How does a binder grip a surface where greasy side chains and strand backbone lie among charged and polar groups? Burying carbon helps, but any polar group buried with it needs a partner. The target here is an Asp23/Gls24 family envelope stress response protein from Bacillota, possibly just one domain of it, and the binder is a nanobody.

Target sequence: MPSGDTMAQEYVLIQPDHAHLGQIALTKEVFEMIARIACEEEDGVAGLDVGPLKRPVLCKIQDNLLNVHVEVKIKYGSNVSKVCEDLQLKIFQAVLQMTDLKCNLIDIKVAGFAFNAH

Starting nanobody: EVQLQASGGGLVQAGGSLRLSCAASGSPIDDYSTAWYRQSPGKERELVAKSLWGETDYADSVKGRFTISNDAAKNTVDLQMNSLKPEDTAVYYCNAERGVNVLTGREPENVWGQGTQVTVSS

Predicted starting complex, target first:
């Protein structure tokens, strides 16, 4: 098993310690949660592609660059390209608004369709 | 589009080891979600291991014995197989996949390498 020392960053510093109070950092799990919520809130998205051996939300932080990967099912009858564009922008904007970080990459994998959309 | 070439299969005795390698050309393999699958005669193809951005997952039947890893210098995704058993006998396939990115215009890709035979004798 690789050690934790060989992995990418587990957090981003948003407040370096210039004033003796310590540091403020956001873990990659924060960004994964933001992306998860964006997928759940997007009208054309039926949901995340959950299941055994599936990892529907994953983030990577390297050199303070944030990459996001999501795997979703789309509501049947939706325009797939439009839904993916809207979702990508929703994730980008949510991360920017909540953390002031711009995503470097947002990959969307469409795993299929679902009929029982919200 | 990325192209994949799997290699490293062969005949090995039970308890032995093999290292499979999947060489990528056309694009850096680290840009992709990668996986190794296997298929025994008369059975469906099954996922063995997968990797994206340093996160790995394994089928229960191989966990602790097999290790998936990327080698950026060689542009390969490898499968180290230890403590091999006769039931590991199969054709092994590598897979590389990446999703759409509408901001850059990148199209989705799902690419398979040719199979490489692994045979484990008792």
């Amino acid at each position: 098993m690789p050690s934790g020392d060989t992995m990418a960053q587990e957090y981003v510093l948003i407040q370096p310690d210039h004033a003796h109070l310590g540091q403020i950092a956001l873990t990659k799990e924060v960004f994964e949660m933001i992306a998860r919520i964006a997928c759940e809130e997007e009208d054309g998205v039926a949901g995340l592609d959950v299941g055994p051996l599936k990892r529907p939300v994953l983030c990577k932080i390297q050199d303070n660059l944030l990459n996001v990967h999501v795997e979703v099912k789309i509501k049947y009858g939706s325009n797939v390209s439009k839904v993916c564009e809207d979702l990508q922008l929703k994730i980008f904007q949510a991360v920017l608004q909540m953390t002031d970080l711009k995503c470097n990459l947002i990959d969307i994998k469409v795993a299929g369709f679902a009929f029982n959309a919200h | 589009e990325v192209q994949l070439q799997a290699s490293g299969g062969g005949l090995v005795q039970a308890g032995g080891s093999l290292r499979l390698s999947c060489a990528a050309s056309g694009s850096p393999i680290d840009d992709y979600s990668t996986a190794w699958y296997r298929q025994s005669p008369g059975k469906e193809r099954e996922l063995v291991a997968k990797s994206l951005w340093g996160e790995t997952d394994y089928a229960d039947s191989v966990k602790g014995r097999f290790t998936i890893s990327n080698d950026a210098a060689k542009n390969t995704v490898d499968l180290q197989m230890n403590s091999l058993k006769p039931e590991d006998t199969a054709v092994y396939y590598c897979n590389a996949e990446r999703g759409v990115n509408v901001l850059t215009g990148r199209e989705p890709e799902n690419v398979w390498g040719q199979g490489t035979q692994v045979t484990v004798s008792s």

All structures and effects on binding described here, however believable, are computed and have not been measured. Numbering is sequential along each chain, without an antibody scheme.

At the start, the binder's CDR2 covers target Leu58 and His69 and reaches the loop carrying Arg55, while CDR3 meets the strand around target Ile108 and the helix carrying Gln88. Each variant is compared with the current lead, initially this design.

## Variant 1: Val102

Problem: What does p.Val102Ile, adding one carbon in the binder's CDR3, do?

Solution: Predicted affinity is essentially unchanged, and the swap is dropped. Valine rests against target Glu85 and Gln88, with a backbone hydrogen bond to Gln88. Isoleucine keeps only nonpolar contact with Gln88, and binder Val100 loses its packing against target Cys84 and Ile108. A new backbone hydrogen bond from binder Gly99 to target Asp107 may compensate.

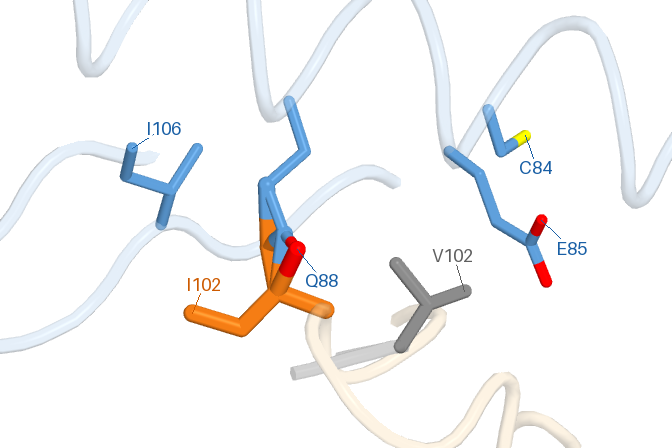
The p.Val102Ile swap near target Cys84, Glu85, Gln88 and Ile106, with the old side chain gray, the new one orange and target residues blue. The close-ups each come from a single predicted structure, whose polar contacts are dashed; a bond that most other predictions lack is treated as absent in the text.

## Variant 2: Asp57

Problem: How does p.Asp57Trp, exchanging a CDR2 acid for a large aromatic, fare?

Solution: It is a far poorer predicted binder and is discarded. Aspartate forms a salt bridge with target Arg55, whereas the variant cannot be placed reliably. The lost charge, the added bulk or both could be responsible.

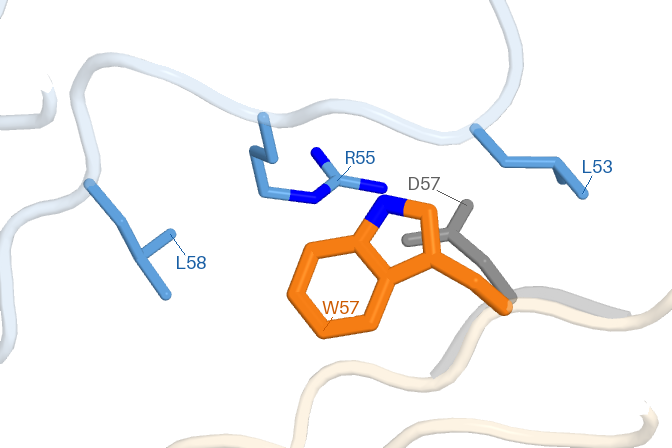
The p.Asp57Trp variant superimposed on the earlier pose, beside target Leu53, Arg55 and Leu58.

## Variant 3: Val102

Problem: What follows from p.Val102Thr, which keeps the branched shape but adds a hydroxyl?

Solution: Predicted affinity holds about level, so valine stays. Threonine still touches target Glu85 and hydrogen-bonds to Gln88, though binder Leu103 stops packing against Gln88. This polar helix face seems to accept either kind of branched side chain.

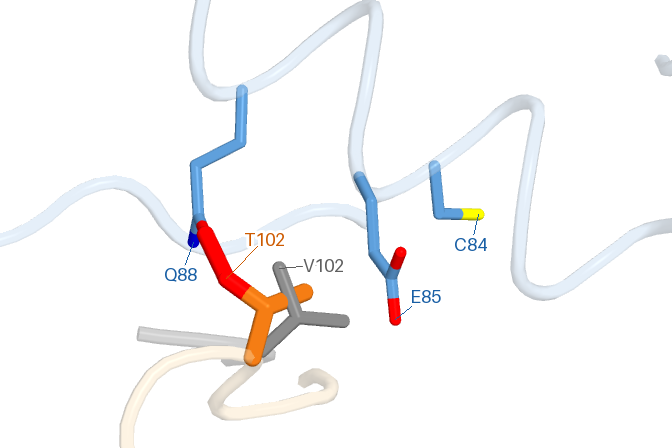
The p.Val102Thr swap with target Cys84, Glu85 and Gln88.

## Variant 4: Thr56

Problem: Does adding a negative charge to CDR2 with p.Thr56Glu matter?

Solution: No appreciable change in affinity is expected, and the lead stands. Both threonine and glutamate merely graze target Arg55. With no salt bridge formed, the charge apparently contributes little.

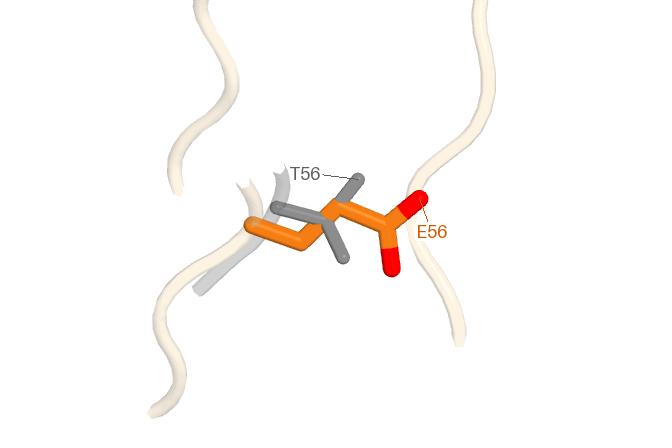
The p.Thr56Glu swap, with no target residue near enough to be drawn.

## Variant 5: Leu52

Problem: What happens when p.Leu52Val shortens this CDR2 side chain?

Solution: Predicted affinity falls sharply, so leucine is kept. It nestles against target Leu58 and His69, and the variant yields no trustworthy complex. Valine is also hydrophobic, but may lack the reach to fill that space.

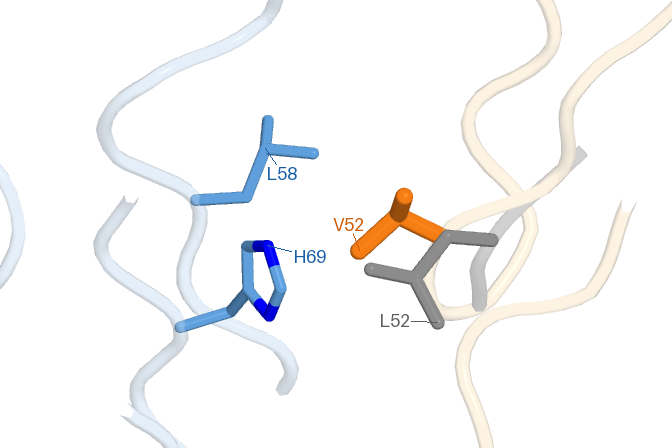
The p.Leu52Val swap with target Leu58 and His69.

## Variant 6: Leu52

Problem: And if p.Leu52Tyr enlarges the same side chain?

Solution: This swap is expected to reduce affinity greatly and is set aside. No dependable pose replaces leucine's fit against target Leu58 and His69. A rigid ring with a polar tip may be too much for the space.

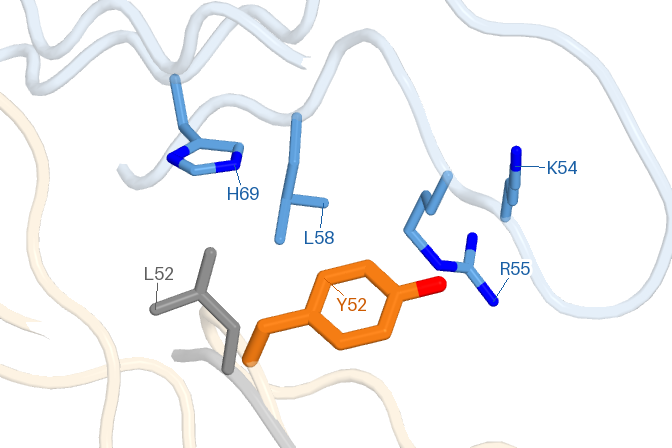
The p.Leu52Tyr variant overlaid on the earlier pose, with target Lys54, Arg55, Leu58 and His69.

## Variant 7: Leu52

Problem: What if p.Leu52Gly removes the side chain altogether?

Solution: Predicted affinity drops steeply, and the lead is unchanged. Glycine offers target Leu58 and His69 no side chain, and the binding mode is uncertain. Together, the swaps here suggest a need for leucine's particular size and shape.

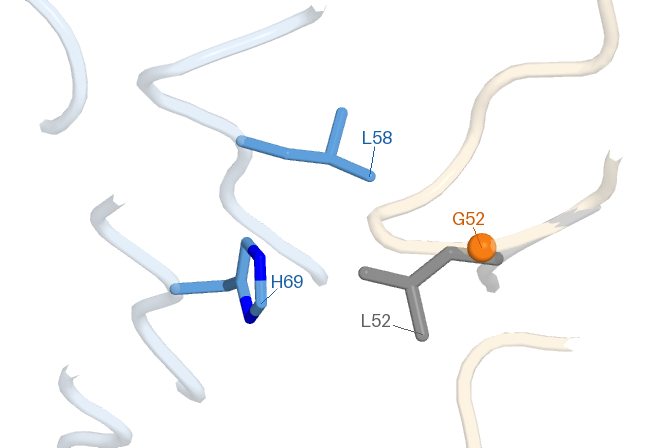
The p.Leu52Gly variant set onto the earlier pose, near target Leu58 and His69.

## Variant 8: Gly99

Problem: How does CDR3 respond to the small polar side chain of p.Gly99Ser?

Solution: The swap is predicted to diminish binding severely and is not kept. Glycine only brushes target Ile108, and the serine variant has no reliable pose. So faint a contact does not explain the loss.

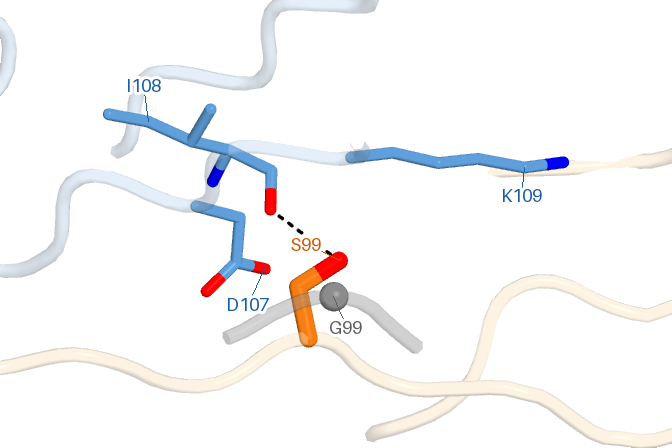
The p.Gly99Ser swap with target Asp107, Ile108 and Lys109.

## Variant 9: Gly99

Problem: What about an amide at this position, p.Gly99Asn?

Solution: This is a much poorer predicted binder, so glycine remains. Its light touch on target Ile108 again gives way to an uncertain pose. An unpartnered polar group beside the target strand is a possible cause, but no contacts confirm it.

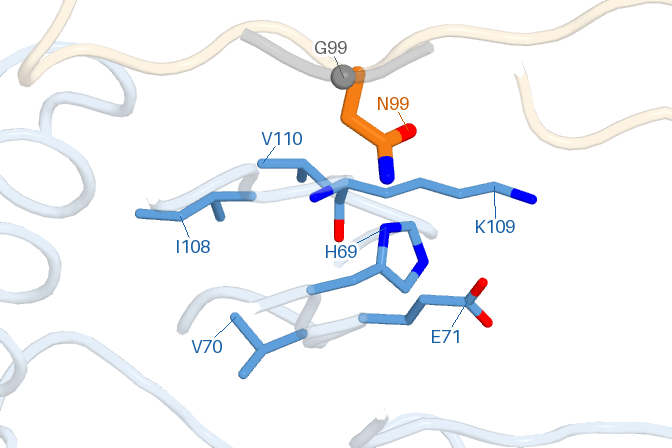
The p.Gly99Asn variant superimposed on the earlier pose, with target residues including His69, Glu71, Ile108 and Lys109.

## Variant 10: Ala59

Problem: What does a rigid ring in CDR2, from p.Ala59Pro, do?

Solution: Predicted affinity rises, and this variant becomes the current lead. Alanine scarcely reaches target Leu53, while proline sits against it. The extra carbons probably cover more of that leucine, and the ring may also steady the binder's backbone.

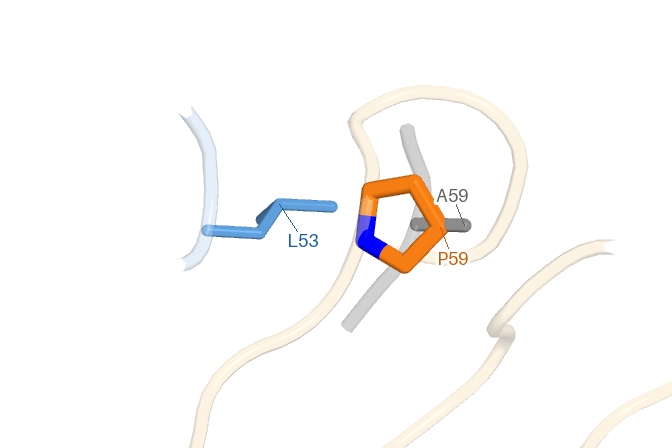
The p.Ala59Pro swap beside target Leu53.

## Variant 11: Glu55

Problem: What is the effect of p.Glu55Trp, replacing a CDR2 acid with an indole?

Solution: It is expected to enhance affinity and is carried forward with Pro59. Glutamate forms a salt bridge with target Lys28 and lies against Arg55 and Leu58. Tryptophan gives up the bridge, keeps the packing and extends it to target Lys54. Binder Asp57 also trades its salt bridge with target Arg55 for contact with Leu53. Lysine and arginine have long carbon stems, and covering them with a flat ring plausibly outweighs exposed ion pairs.

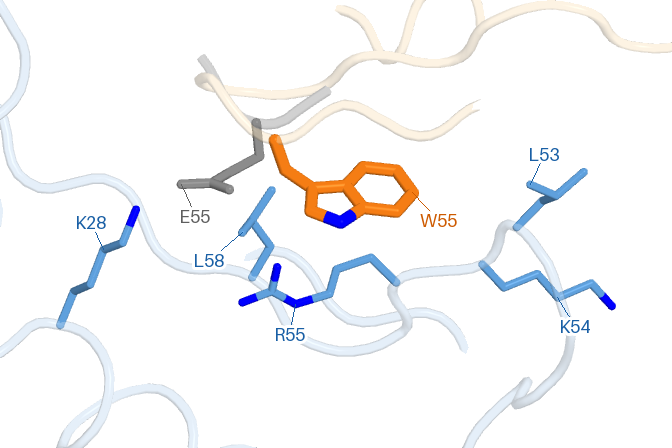
The p.Glu55Trp swap among target Lys28, Leu53, Lys54, Arg55 and Leu58.

## Variant 12: Trp53

Problem: How does p.Trp53Met, putting a flexible hydrophobic chain in CDR2, compare?

Solution: Predicted affinity falls, so tryptophan is retained. Its ring spans target Leu58, Cys59, Lys60, Asn67, Val68 and His69. Methionine reaches all of these except Val68, and probably covers the strands less fully than a broad, rigid ring.

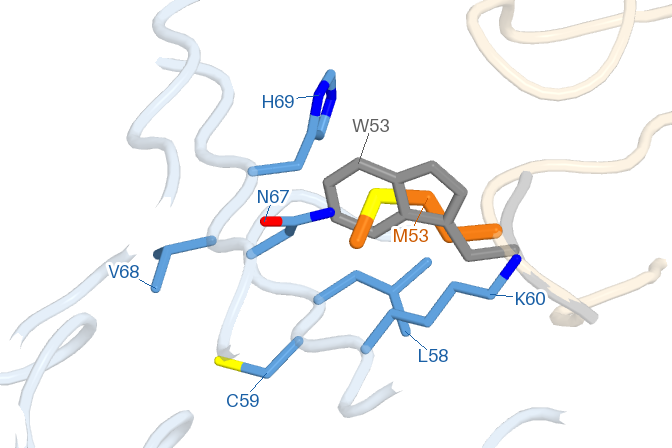
The p.Trp53Met swap over target Leu58, Cys59, Lys60, Asn67, Val68 and His69.

## Variant 13: Lys50

Problem: What comes of removing a CDR2 positive charge with p.Lys50Gln?

Solution: Predicted binding is much the same, and the swap is left behind. In the current lead, lysine only skims target Leu53 and Lys54, whereas glutamine hydrogen-bonds to the Leu53 backbone. Lysine makes that bond in the starting model, so either donor seems able to serve.

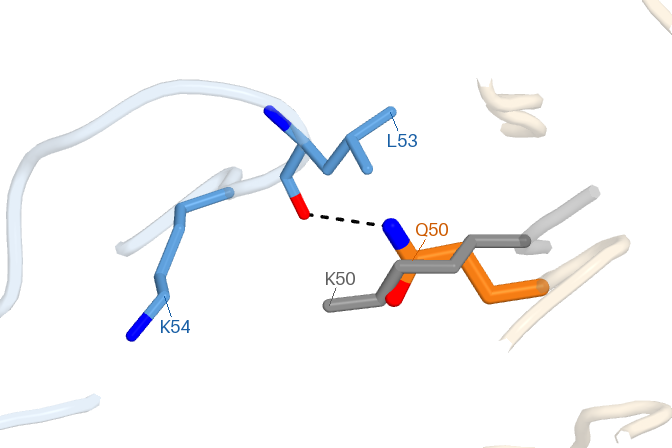
The p.Lys50Gln swap near target Leu53 and Lys54.

## Variant 14: Arg98

Problem: How does p.Arg98Ile, making a charged CDR3 position hydrophobic, turn out?

Solution: Predicted affinity falls heavily, and arginine stays. It has only marginal contact with target Asp107, yet the variant cannot be positioned with confidence. The contacts leave this unexplained, though arginine may support the loop's shape or attract the acid from a distance.

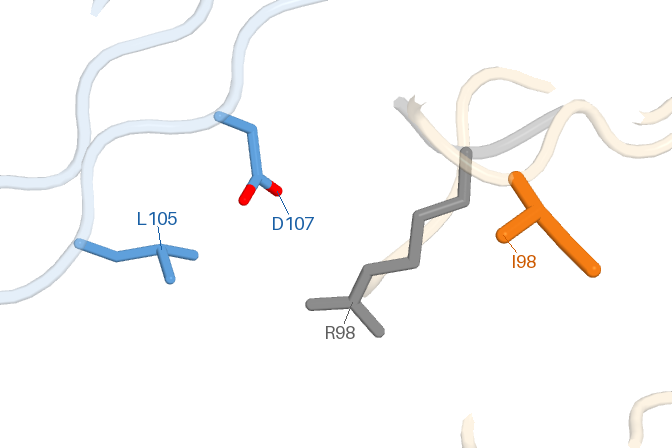
The p.Arg98Ile variant overlaid on the earlier pose, with target Leu105 and Asp107.

## Variant 15: Gly99

Problem: What does the branched side chain of p.Gly99Thr do in CDR3?

Solution: Predicted affinity hardly moves, and the lead keeps glycine. Where glycine grazes target Ile108, threonine leans on Ile108 and Lys109. A side chain can therefore fit. Threonine's methyl may supply packing that serine and asparagine lack, but those were tried before Pro59 and Trp55 arrived, so the comparison is imperfect.

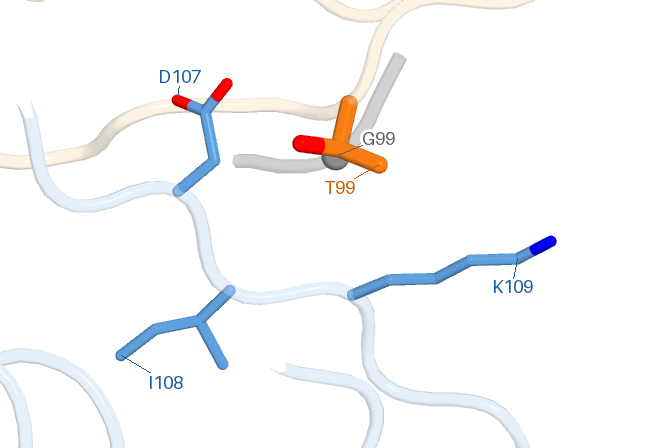
The p.Gly99Thr swap with target Asp107, Ile108 and Lys109.

## Variant 16: Asn101

Problem: What results when p.Asn101Ser shortens a polar side chain in CDR3?

Solution: The swap is predicted to boost binding and gives a new lead. Asparagine hydrogen-bonds to target Gln88, while serine bonds to the backbone of target Ile106. Binder Val100 gains contact with target Cys84, and binder Arg106 with target Leu105. The shorter donor may let the loop settle more snugly along the strand.

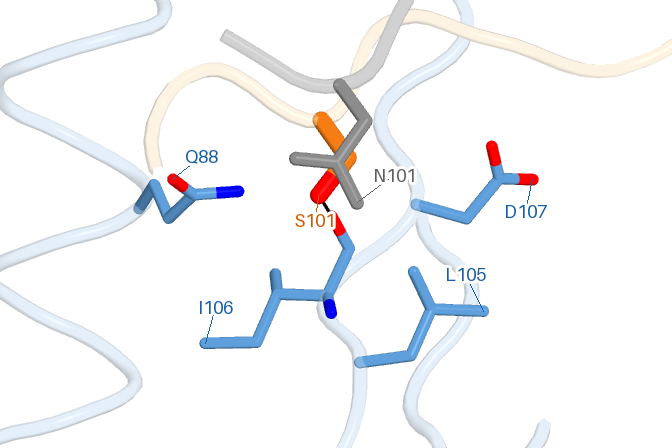
The p.Asn101Ser swap with target Gln88, Leu105, Ile106 and Asp107.

## What the target wants

The best design is p.Glu55Trp/p.Ala59Pro/p.Asn101Ser, a far better predicted binder than the start, with a confidently modelled interface.

Final nanobody: EVQLQASGGGLVQAGGSLRLSCAASGSPIDDYSTAWYRQSPGKERELVAKSLWGWTDYPDSVKGRFTISNDAAKNTVDLQMNSLKPEDTAVYYCNAERGVSVLTGREPENVWGQGTQVTVSS

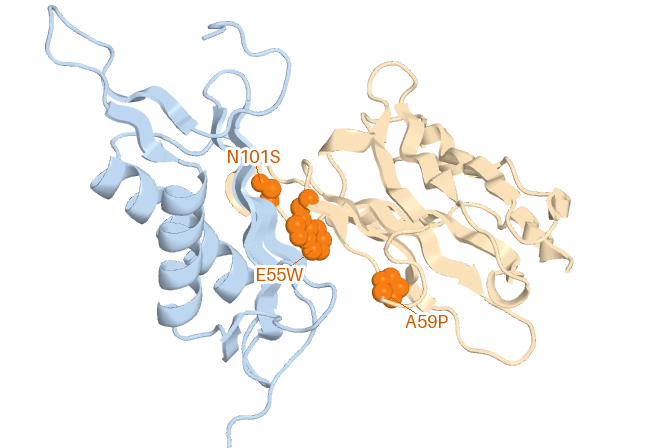
The whole final complex, with the target pale blue, the binder pale orange and side chains that differ from the start as orange spheres.

In CDR2, the predictions favor well-fitted nonpolar surface: leucine at 52 against target Leu58 and His69, tryptophan at 53 across the strands, tryptophan at 55 over target Lys54, Arg55 and Leu58, and proline at 59 joining framework Leu47 on target Leu53.

In CDR3, they favor a short hydrogen-bond donor at 101 for the target Ile106 backbone. The model also pairs the backbone of binder Gly99 and Val100 with target Asp107 and Ile108, and has salt bridges from binder Glu97 to target Lys109 and binder Arg106 to target Asp107, though those side chains were never swapped to test the bridges.

Binder positions 50, 56 and 102 tolerate the swaps tried, and 99 accepts threonine. The predictions argue against resizing Leu52, slimming Trp53, or placing tryptophan at 57, isoleucine at 98, or serine or asparagine at 99. Even a residue that hardly meets the target can matter greatly to predicted binding.